# Shaping a nanobody against a bacterial zinc ribbon protein

The target, a putative zinc ribbon domain-containing protein from bacteria: MKTCIACGMPMKAAEDFPGGDQSKDYCVYCAREDGTMQSYPEKLEGMTEFLVRTQGLDHGAAHETAVRLMSKLPAWKDMRTNA

The starting binder, a nanobody (VHH): QVQLVETGGGLVQPGGSLRLSCTASGFTIEEYRMRWVRQAPGKGLEWLSGILQFSGRTTYADSVKGRFTISRDNAKNTLYLQMNSLQPDDTAVYFCAADSENFYEYFTGEPPEEYWGQGTQVTVSS

Predicted structure:
Amino acid sequence: MKTCIACGMPMKAAEDFPGGDQSKDYCVYCAREDGTMQSYPEKLEGMTEFLVRTQGLDHGAAHETAVRLMSKLPAWKDMRTNA
Amino acid sequence: QVQLVETGGGLVQPGGSLRLSCTASGFTIEEYRMRWVRQAPGKGLEWLSGILQFSGRTTYADSVKGRFTISRDNAKNTLYLQMNSLQPDDTAVYFCAADSENFYEYFTGEPPEEYWGQGTQVTVSS
Repeated sequence: MKTCIACGMPMKAAEDFPGGDQSKDYCVYCAREDGTMQSYPEKLEGMTEFLVRTQGLDHGAAHETAVRLMSKLPAWKDMRTNA
Repeated sequence: QVQLVETGGGLVQPGGSLRLSCTASGFTIEEYRMRWVRQAPGKGLEWLSGILQFSGRTTYADSVKGRFTISRDNAKNTLYLQMNSLQPDDTAVYFCAADSENFYEYFTGEPPEEYWGQGTQVTVSS
């Protein structure tokens, strides 16, 4: 079972992959419509909004939480290049 | 009570079109990933299309891309599948499904919710 490099979600079945393409190492939530992986800012914004909506966090707390979670993931753990 | 009810199935000639509807009760479809999945006679489940919670971004399996269109109407709490250019091998029971899969389950350990409709028969035949 693959785990998404960008968000950590387990990819259990075809619907978890972009376009059902099980060769990808990132999941459908972390892809763009064209199947490419989202950028760090794109994913950060999406994860932040998700936490606001589902966990009741204010935007600032959600943003800090998203940064912390993403810093542990293979896609983003070296993201000092954008600072 | 959570319920998903598919309608719109039936008999259609090759090359024809159908629009399936899936009306949800007991939950808000915008908050869930909604999916269409089909099962042909004697076969396993085949995922066809999904629409992501909140953003509404759509995904398609290669087998239906360009022919099928998923959409949702949040005000009516209804999911749709527009099926065009139908062929005999599209004959199947079509299911609407919902799940709460997301990245946060990885960090919290909470199991995702999953709901299925009863299915609607689509038969493509002369």

The site had a charged side, with target Lys12, Glu15 and Asp16, and a hydrophobic side, with target Met47, Phe50, Leu51 and Leu69. The binder's CDR1 met the acidic residues, CDR2 lay against target Val28 and Tyr29, and CDR3 reached both sides. Numbering is sequential along each chain, not by an antibody scheme.

All structures and binding changes here were computed predictions, not measurements. Each step began from the running best, initially the starting design.

## 1. Phenylalanine 103 to valine

This CDR3 replacement was predicted to weaken binding. The ring had nestled among target Cys7, Met47, Phe50, Leu51 and Leu69, whereas the valine variant could not be placed with confidence. Valine was probably too small to fill this hydrophobic patch, and Phe103 stayed.

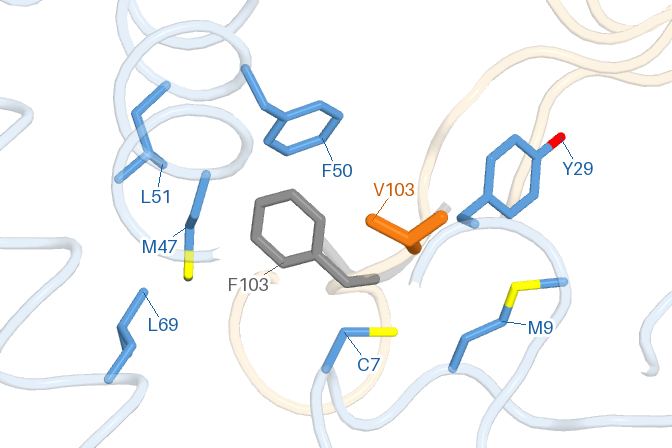
Phenylalanine 103 (gray) to valine (orange), with target residues including Met47, Phe50 and Leu51 in blue. In every panel, a dashed line is a polar contact in that particular model; only those that persist from model to model count as bonds in the text.

## 2. Glutamate 101 to lysine

The variant was predicted to bind far more tightly and became the running best. Glutamate had formed a salt bridge with target Lys12. Lysine instead paired with target Asp16, lay against Met9 and hydrogen-bonded to the backbone of Pro10, while its own backbone kept the bond to target Tyr29. A long hydrocarbon stem with a positive tip seemed to suit this partly greasy, partly acidic spot.

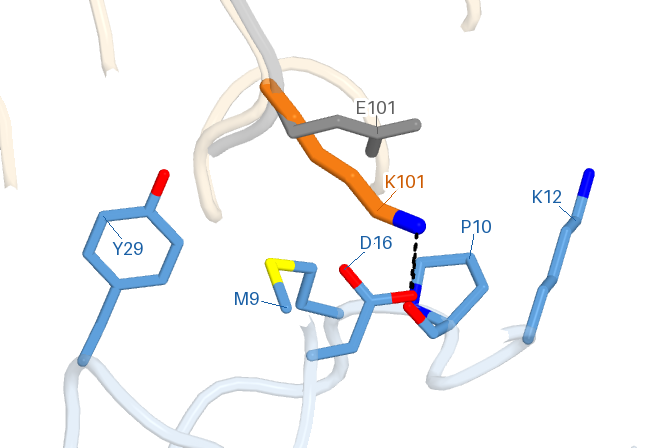
Glutamate 101 to lysine, beside target Met9, Pro10, Lys12, Asp16 and Tyr29.

## 3. Glutamate 113 to lysine

This charge reversal was predicted to be tolerated, without gain, and was not kept. Neither side chain at this CDR3 position made lasting contact with the target.

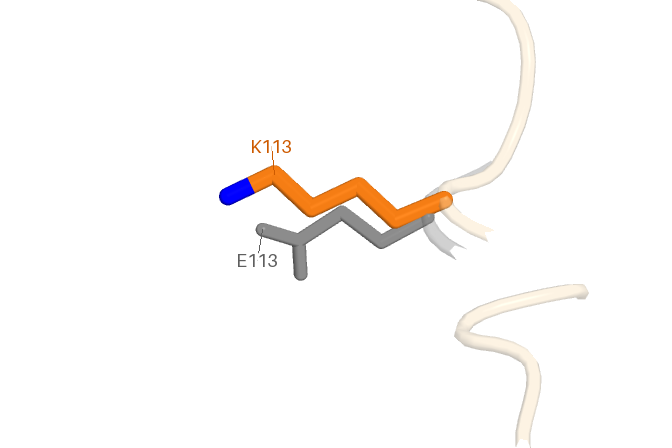
Glutamate 113 to lysine, with no target residue near enough to show.

## 4. Asparagine 102 to threonine, phenylalanine 107 to valine, glutamate 110 to arginine

Together these were expected to hurt, so the running best stood. Binder position 102 still touched target Phe50 and position 110 stayed out of contact, but Val107 lacked the ring's contact with target Leu69. That loss may have mattered in this sequence, though no replacement was isolated.

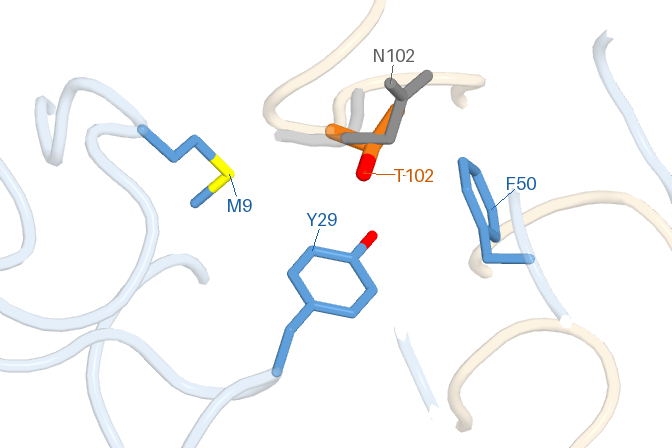
Asparagine 102 to threonine, near target Met9, Tyr29 and Phe50.

## 5. Arginine 57 to threonine, asparagine 102 to threonine, glutamate 105 to asparagine

The set was predicted to diminish binding and was dropped. Binder Arg57 in CDR2 had hydrogen-bonded to the backbone of target Val28 and Ala31 and leaned on Glu33. The shorter threonine lost these contacts, a plausible cost. Binder position 105 also stopped grazing target Pro10, while Thr102 stayed on target Phe50.

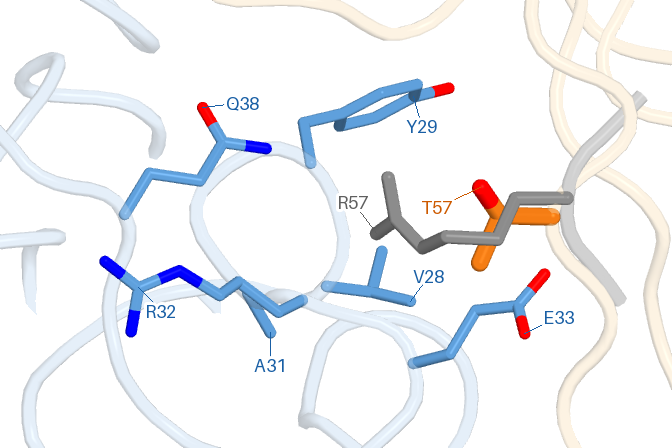
Arginine 57 to threonine, near target Val28, Ala31 and Glu33.

## 6. Threonine 28 to aspartate, glutamine 53 to proline, lysine 101 to glycine

Predicted to bind much more weakly, this variant was discarded. No reliable complex emerged. Binder Thr28 had been out of contact, so likelier causes were the loss of Gln53, which had rested on and hydrogen-bonded to target Tyr29, or of the lysine's bridge to target Asp16.

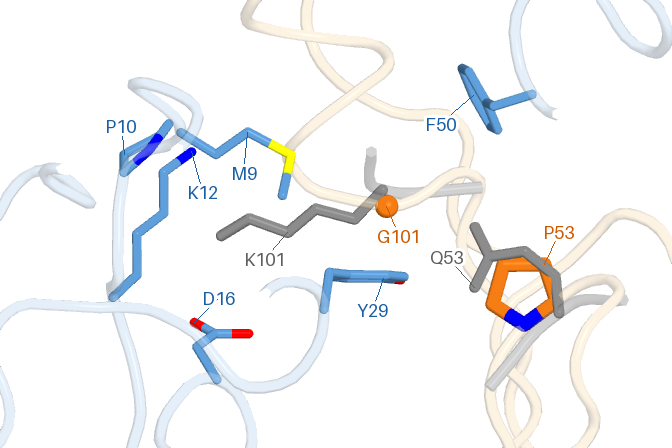
Lysine 101 to glycine and glutamine 53 to proline, near target Asp16 and Tyr29.

## 7. Glutamine 53 to histidine, lysine 101 to glycine, asparagine 102 to serine

These were predicted to be severely damaging, and none was kept. The binder's placement was again uncertain. As in step 6, the side chains that had bonded to target Tyr29 and Asp16 changed together, so their effects could not be separated.

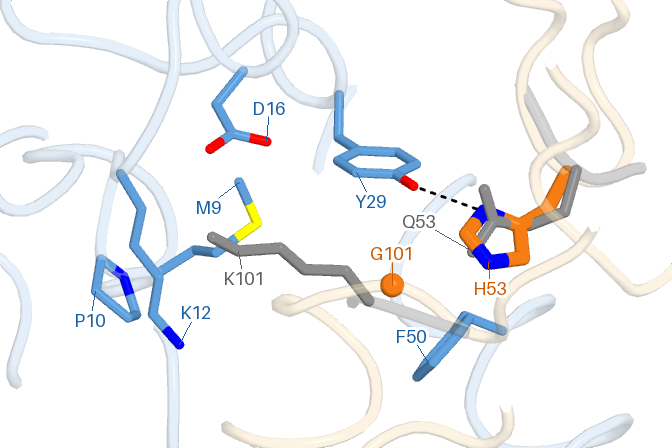
Lysine 101 to glycine and glutamine 53 to histidine, near target Met9, Asp16 and Tyr29.

## 8. Arginine 57 to glycine, tyrosine 104 to leucine, phenylalanine 107 to isoleucine

The combination was expected to hurt greatly and was set aside. It gave no trustworthy structure. Glycine removed the side chain that had bonded to the target backbone, while the rings that had met target Leu51, Gln55 and Leu69 became smaller aliphatic groups. Any of these could have contributed.

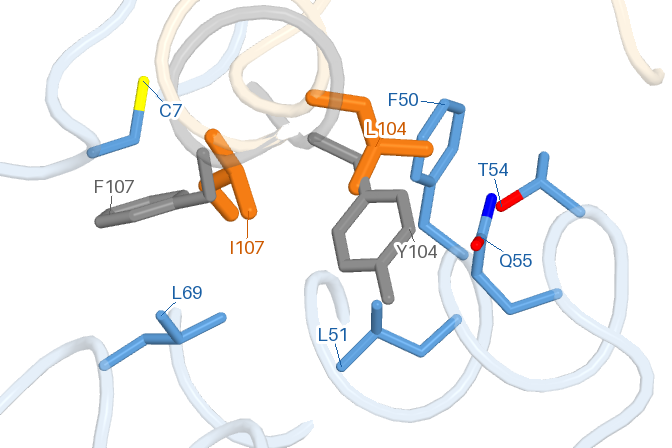
Tyrosine 104 to leucine and phenylalanine 107 to isoleucine, near target Leu51, Gln55 and Leu69.

## 9. Arginine 33 to glycine, aspartate 99 to glycine, phenylalanine 107 to leucine

Binding was predicted to weaken sharply, leaving the running best unchanged. Binder Arg33 had paired with target Asp16 and hydrogen-bonded to the backbone of target Glu15, roles glycine could not fill. Binder Phe107 had touched target Leu69, and Asp99 had no steady partner. The arginine was a natural suspect, but the complex was too uncertain to tell.

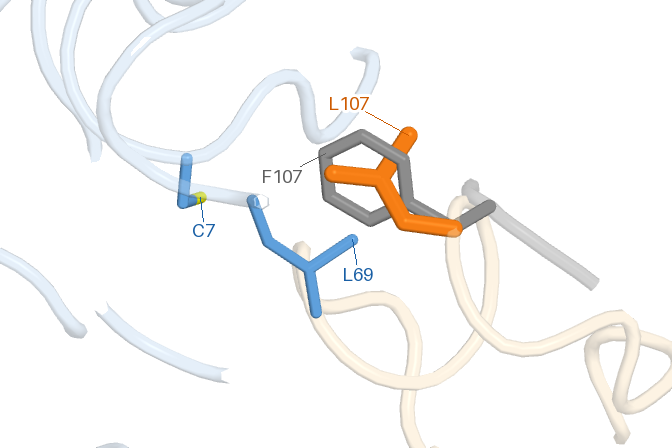
Phenylalanine 107 to leucine, beside target Cys7 and Leu69.

## 10. Asparagine 102 to threonine, tyrosine 104 to leucine, glutamate 113 to lysine

This trio was predicted to strengthen binding and became the running best. Binder Leu104 exchanged tyrosine's contacts with target Leu51, Gln55 and Leu69 for target Phe50, which binder Thr102 also touched. Binder Lys113 stayed out of contact, and the unchanged Glu105 gained a salt bridge with target Lys12. The loop may have settled more favorably, though no single replacement could take the credit.

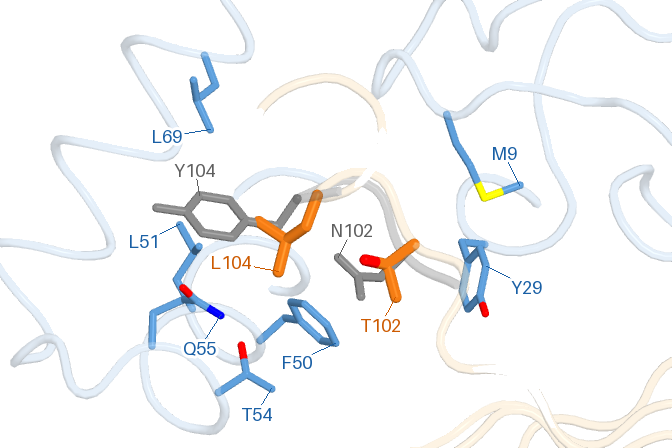
Tyrosine 104 to leucine and asparagine 102 to threonine, near target Phe50, Leu51 and Gln55.

## 11. Serine 100 to threonine, phenylalanine 107 to valine, glutamate 110 to arginine

The group was predicted to be advantageous and was carried forward. Binder Val107 reached target Leu69, and binder Tyr106 gained contact with target Leu73, although binder Lys101 now sat near the like-charged target Lys12. Positions 100 and 110 had no steady target partners before or after. Two of these replacements had been in the unfavorable set of step 4, which suggested that their value depended on the rest of the loop.

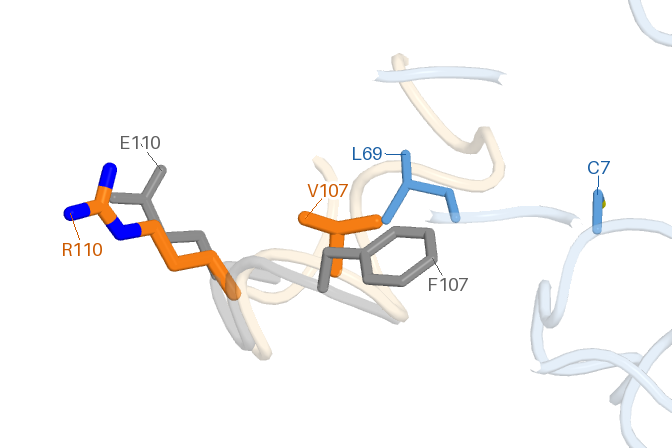
Phenylalanine 107 to valine and glutamate 110 to arginine, with target Cys7 and Leu69.

## 12. Lysine 101 to valine

The variant was predicted to bind more weakly, so lysine remained. Valine kept the contact with target Met9 and the backbone bond to Tyr29, but lost the bonds to target Asp16 and Pro10. Those apparently outweighed any repulsion between the lysine and target Lys12.

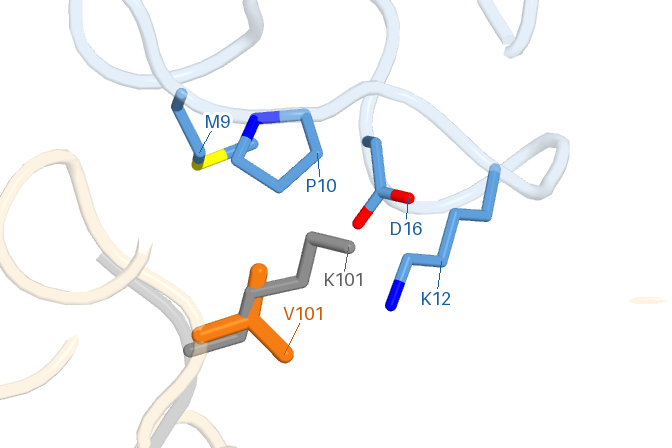
Lysine 101 to valine, beside target Met9, Pro10, Lys12 and Asp16.

## 13. Glutamine 53 to tryptophan, phenylalanine 103 to leucine, valine 107 to phenylalanine

These were predicted to diminish binding greatly and were rejected. No dependable arrangement was found. Tryptophan may have crowded target Tyr29, leucine may have underfilled the patch around target Met47, or the restored ring may no longer have fitted beside target Leu69.

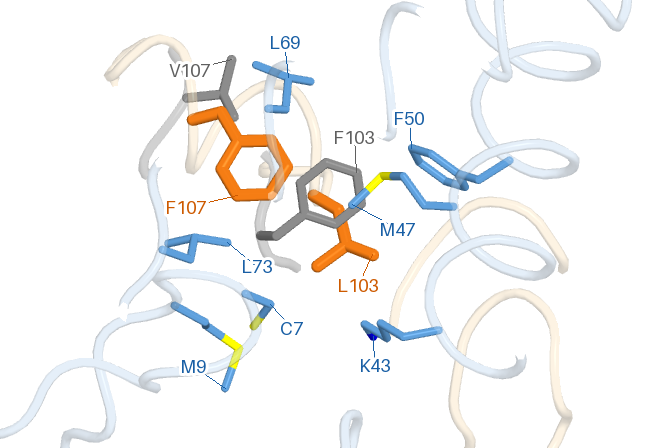
Phenylalanine 103 to leucine and valine 107 to phenylalanine, near target Met47, Phe50 and Leu69.

## 14. Phenylalanine 54 to tryptophan

Predicted binding was about the same, and phenylalanine was retained. Its ring had touched target Phe50, Arg53 and Thr54, whereas tryptophan touched only Arg53. This CDR2 position seemed to accept either aromatic.

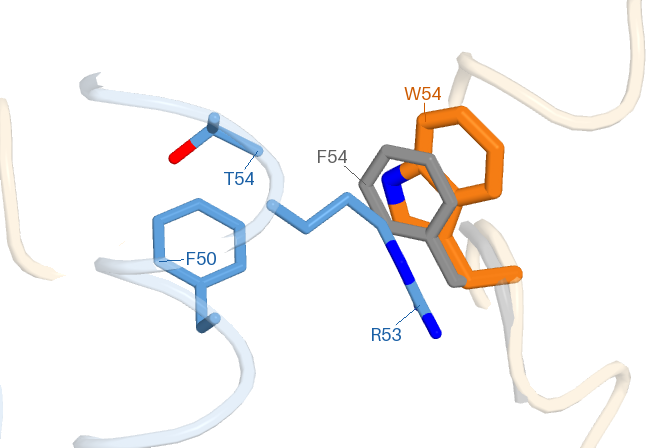
Phenylalanine 54 to tryptophan, beside target Phe50, Arg53 and Thr54.

## 15. Glutamine 53 to tyrosine, phenylalanine 103 to tryptophan, tyrosine 106 to histidine

The set was expected to hurt badly and was not adopted. The binder could not be positioned reliably. Larger side chains may have fitted poorly against target Tyr29 and the hydrophobic patch, and histidine may not have reproduced tyrosine's contacts with target Gly8 and Leu73.

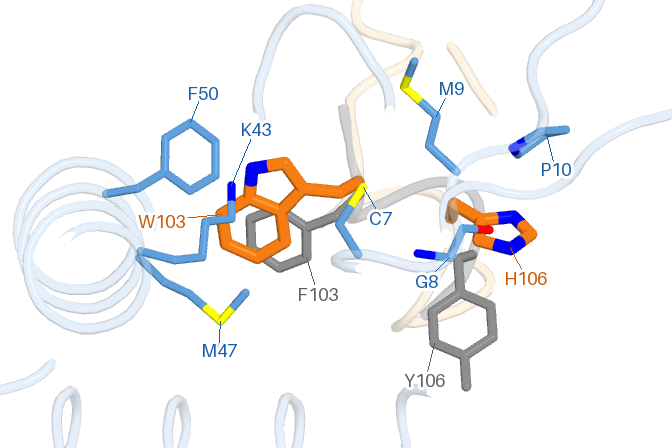
Phenylalanine 103 to tryptophan and tyrosine 106 to histidine, near target Gly8, Met47 and Phe50.

## 16. Arginine 35 to glutamate

This replacement alone was predicted to be highly damaging, so arginine stayed. It had formed a salt bridge from CDR1 to target Glu15. The variant yielded no convincing complex, probably because an attractive pair had become two repelling acids.

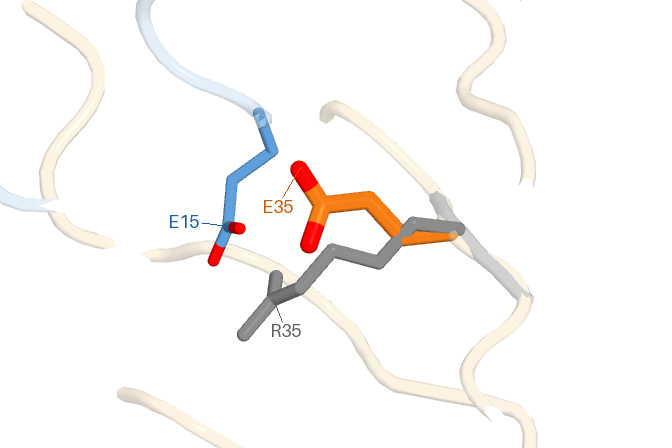
Arginine 35 to glutamate beside target Glu15, with the variant laid onto the earlier design's pose.

## 17. Glutamate 30 to isoleucine, threonine 59 to aspartate, glutamate 105 to serine

These were predicted to be tolerated, with no clear benefit, and were not kept. Binder Asp59 retained threonine's contact with target Val28, adding Pro18 and a hydrogen bond to the Gly19 backbone. Binder Ser105 lost target Pro10 and the bridge to Lys12, nearby CDR3 contacts shifted, and position 30 stayed unengaged. Gains and losses may have cancelled.

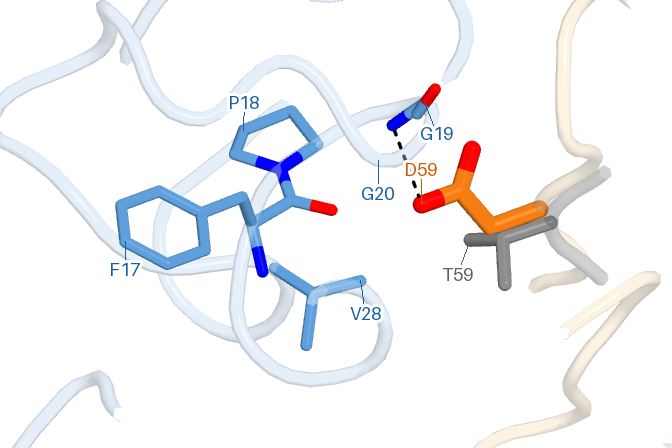
Threonine 59 to aspartate, near target Pro18, Gly19 and Val28.

## 18. Leucine 52 to isoleucine, arginine 57 to methionine, lysine 101 to histidine

This variant was predicted to bind far more weakly, and the running best held. Its structure was unreliable. Methionine could not donate arginine's hydrogen bonds, and histidine, shorter than lysine and mostly neutral, was probably a poor partner for target Asp16. Isoleucine may also have disturbed the fit against target Val28 and Tyr29.

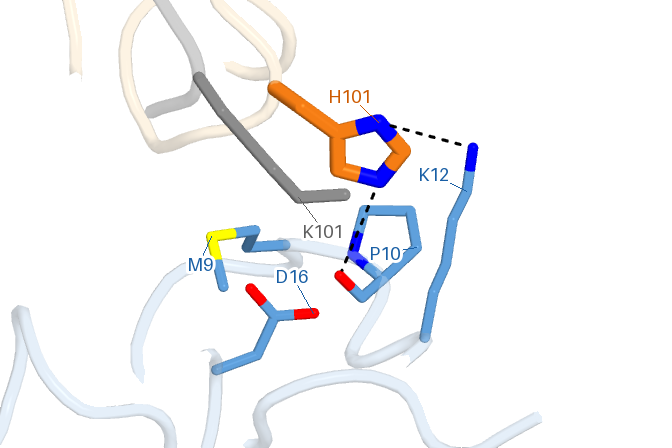
Lysine 101 to histidine, beside target Met9, Pro10, Lys12 and Asp16.

## 19. Lysine 101 to glycine, glutamate 105 to serine, tyrosine 106 to isoleucine

Together these were predicted to weaken binding greatly and were dropped. They removed the charges paired with target Asp16 and Lys12 and the ring lying against target Gly8 and Leu73. With no credible complex to inspect, the share of each was unknown.

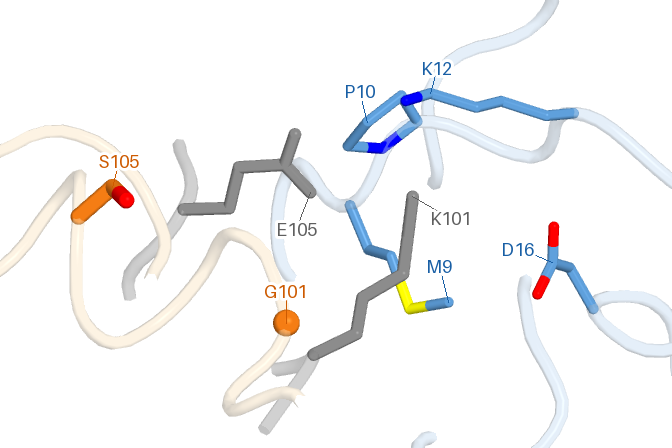
Lysine 101 to glycine and glutamate 105 to serine, near target Pro10, Lys12 and Asp16.

## The final design and what the target wants

The overall best came from step 11: QVQLVETGGGLVQPGGSLRLSCTASGFTIEEYRMRWVRQAPGKGLEWLSGILQFSGRTTYADSVKGRFTISRDNAKNTLYLQMNSLQPDDTAVYFCAADTKTFLEYVTGRPPKEYWGQGTQVTVSS

It was predicted to bind far more tightly than the start, with a confidently modelled interface. Its new residues, all in CDR3, were Thr100, Lys101, Thr102, Leu104, Val107, Arg110 and Lys113.

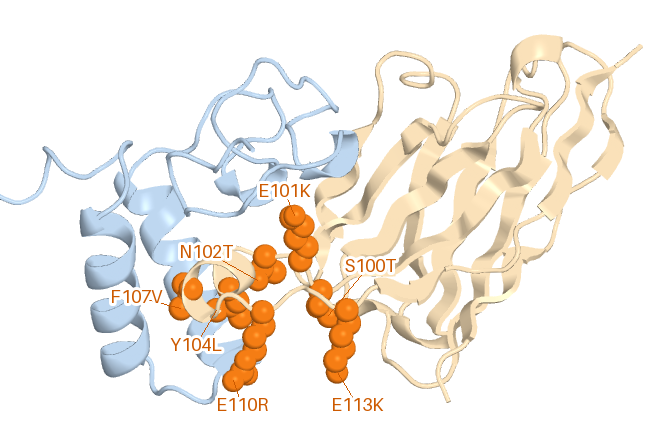
The final complex, target pale blue and binder pale orange, with side chains that differ from the start as orange spheres.

The predictions favored positive side chains facing target Glu15 and Asp16. Single replacements supported the binder's Arg35 and Lys101, while Arg33 was changed only in combination. On the hydrophobic side they favored phenylalanine at binder position 103. Thr102 and Leu104 against target Phe50, and Val107 against target Leu69, were favored as parts of particular combinations.

In CDR2, grouped replacements pointed toward keeping Gln53 to hydrogen-bond with target Tyr29, Arg57 to reach the target backbone, and Leu52 against target Val28. Binder position 54 accepted phenylalanine or tryptophan.

The predictions argued against an acid at binder position 35, an acidic or uncharged residue at 101, and valine at 103. Leucine and tryptophan at 103 appeared only in strongly disfavored sets, so they also warranted caution.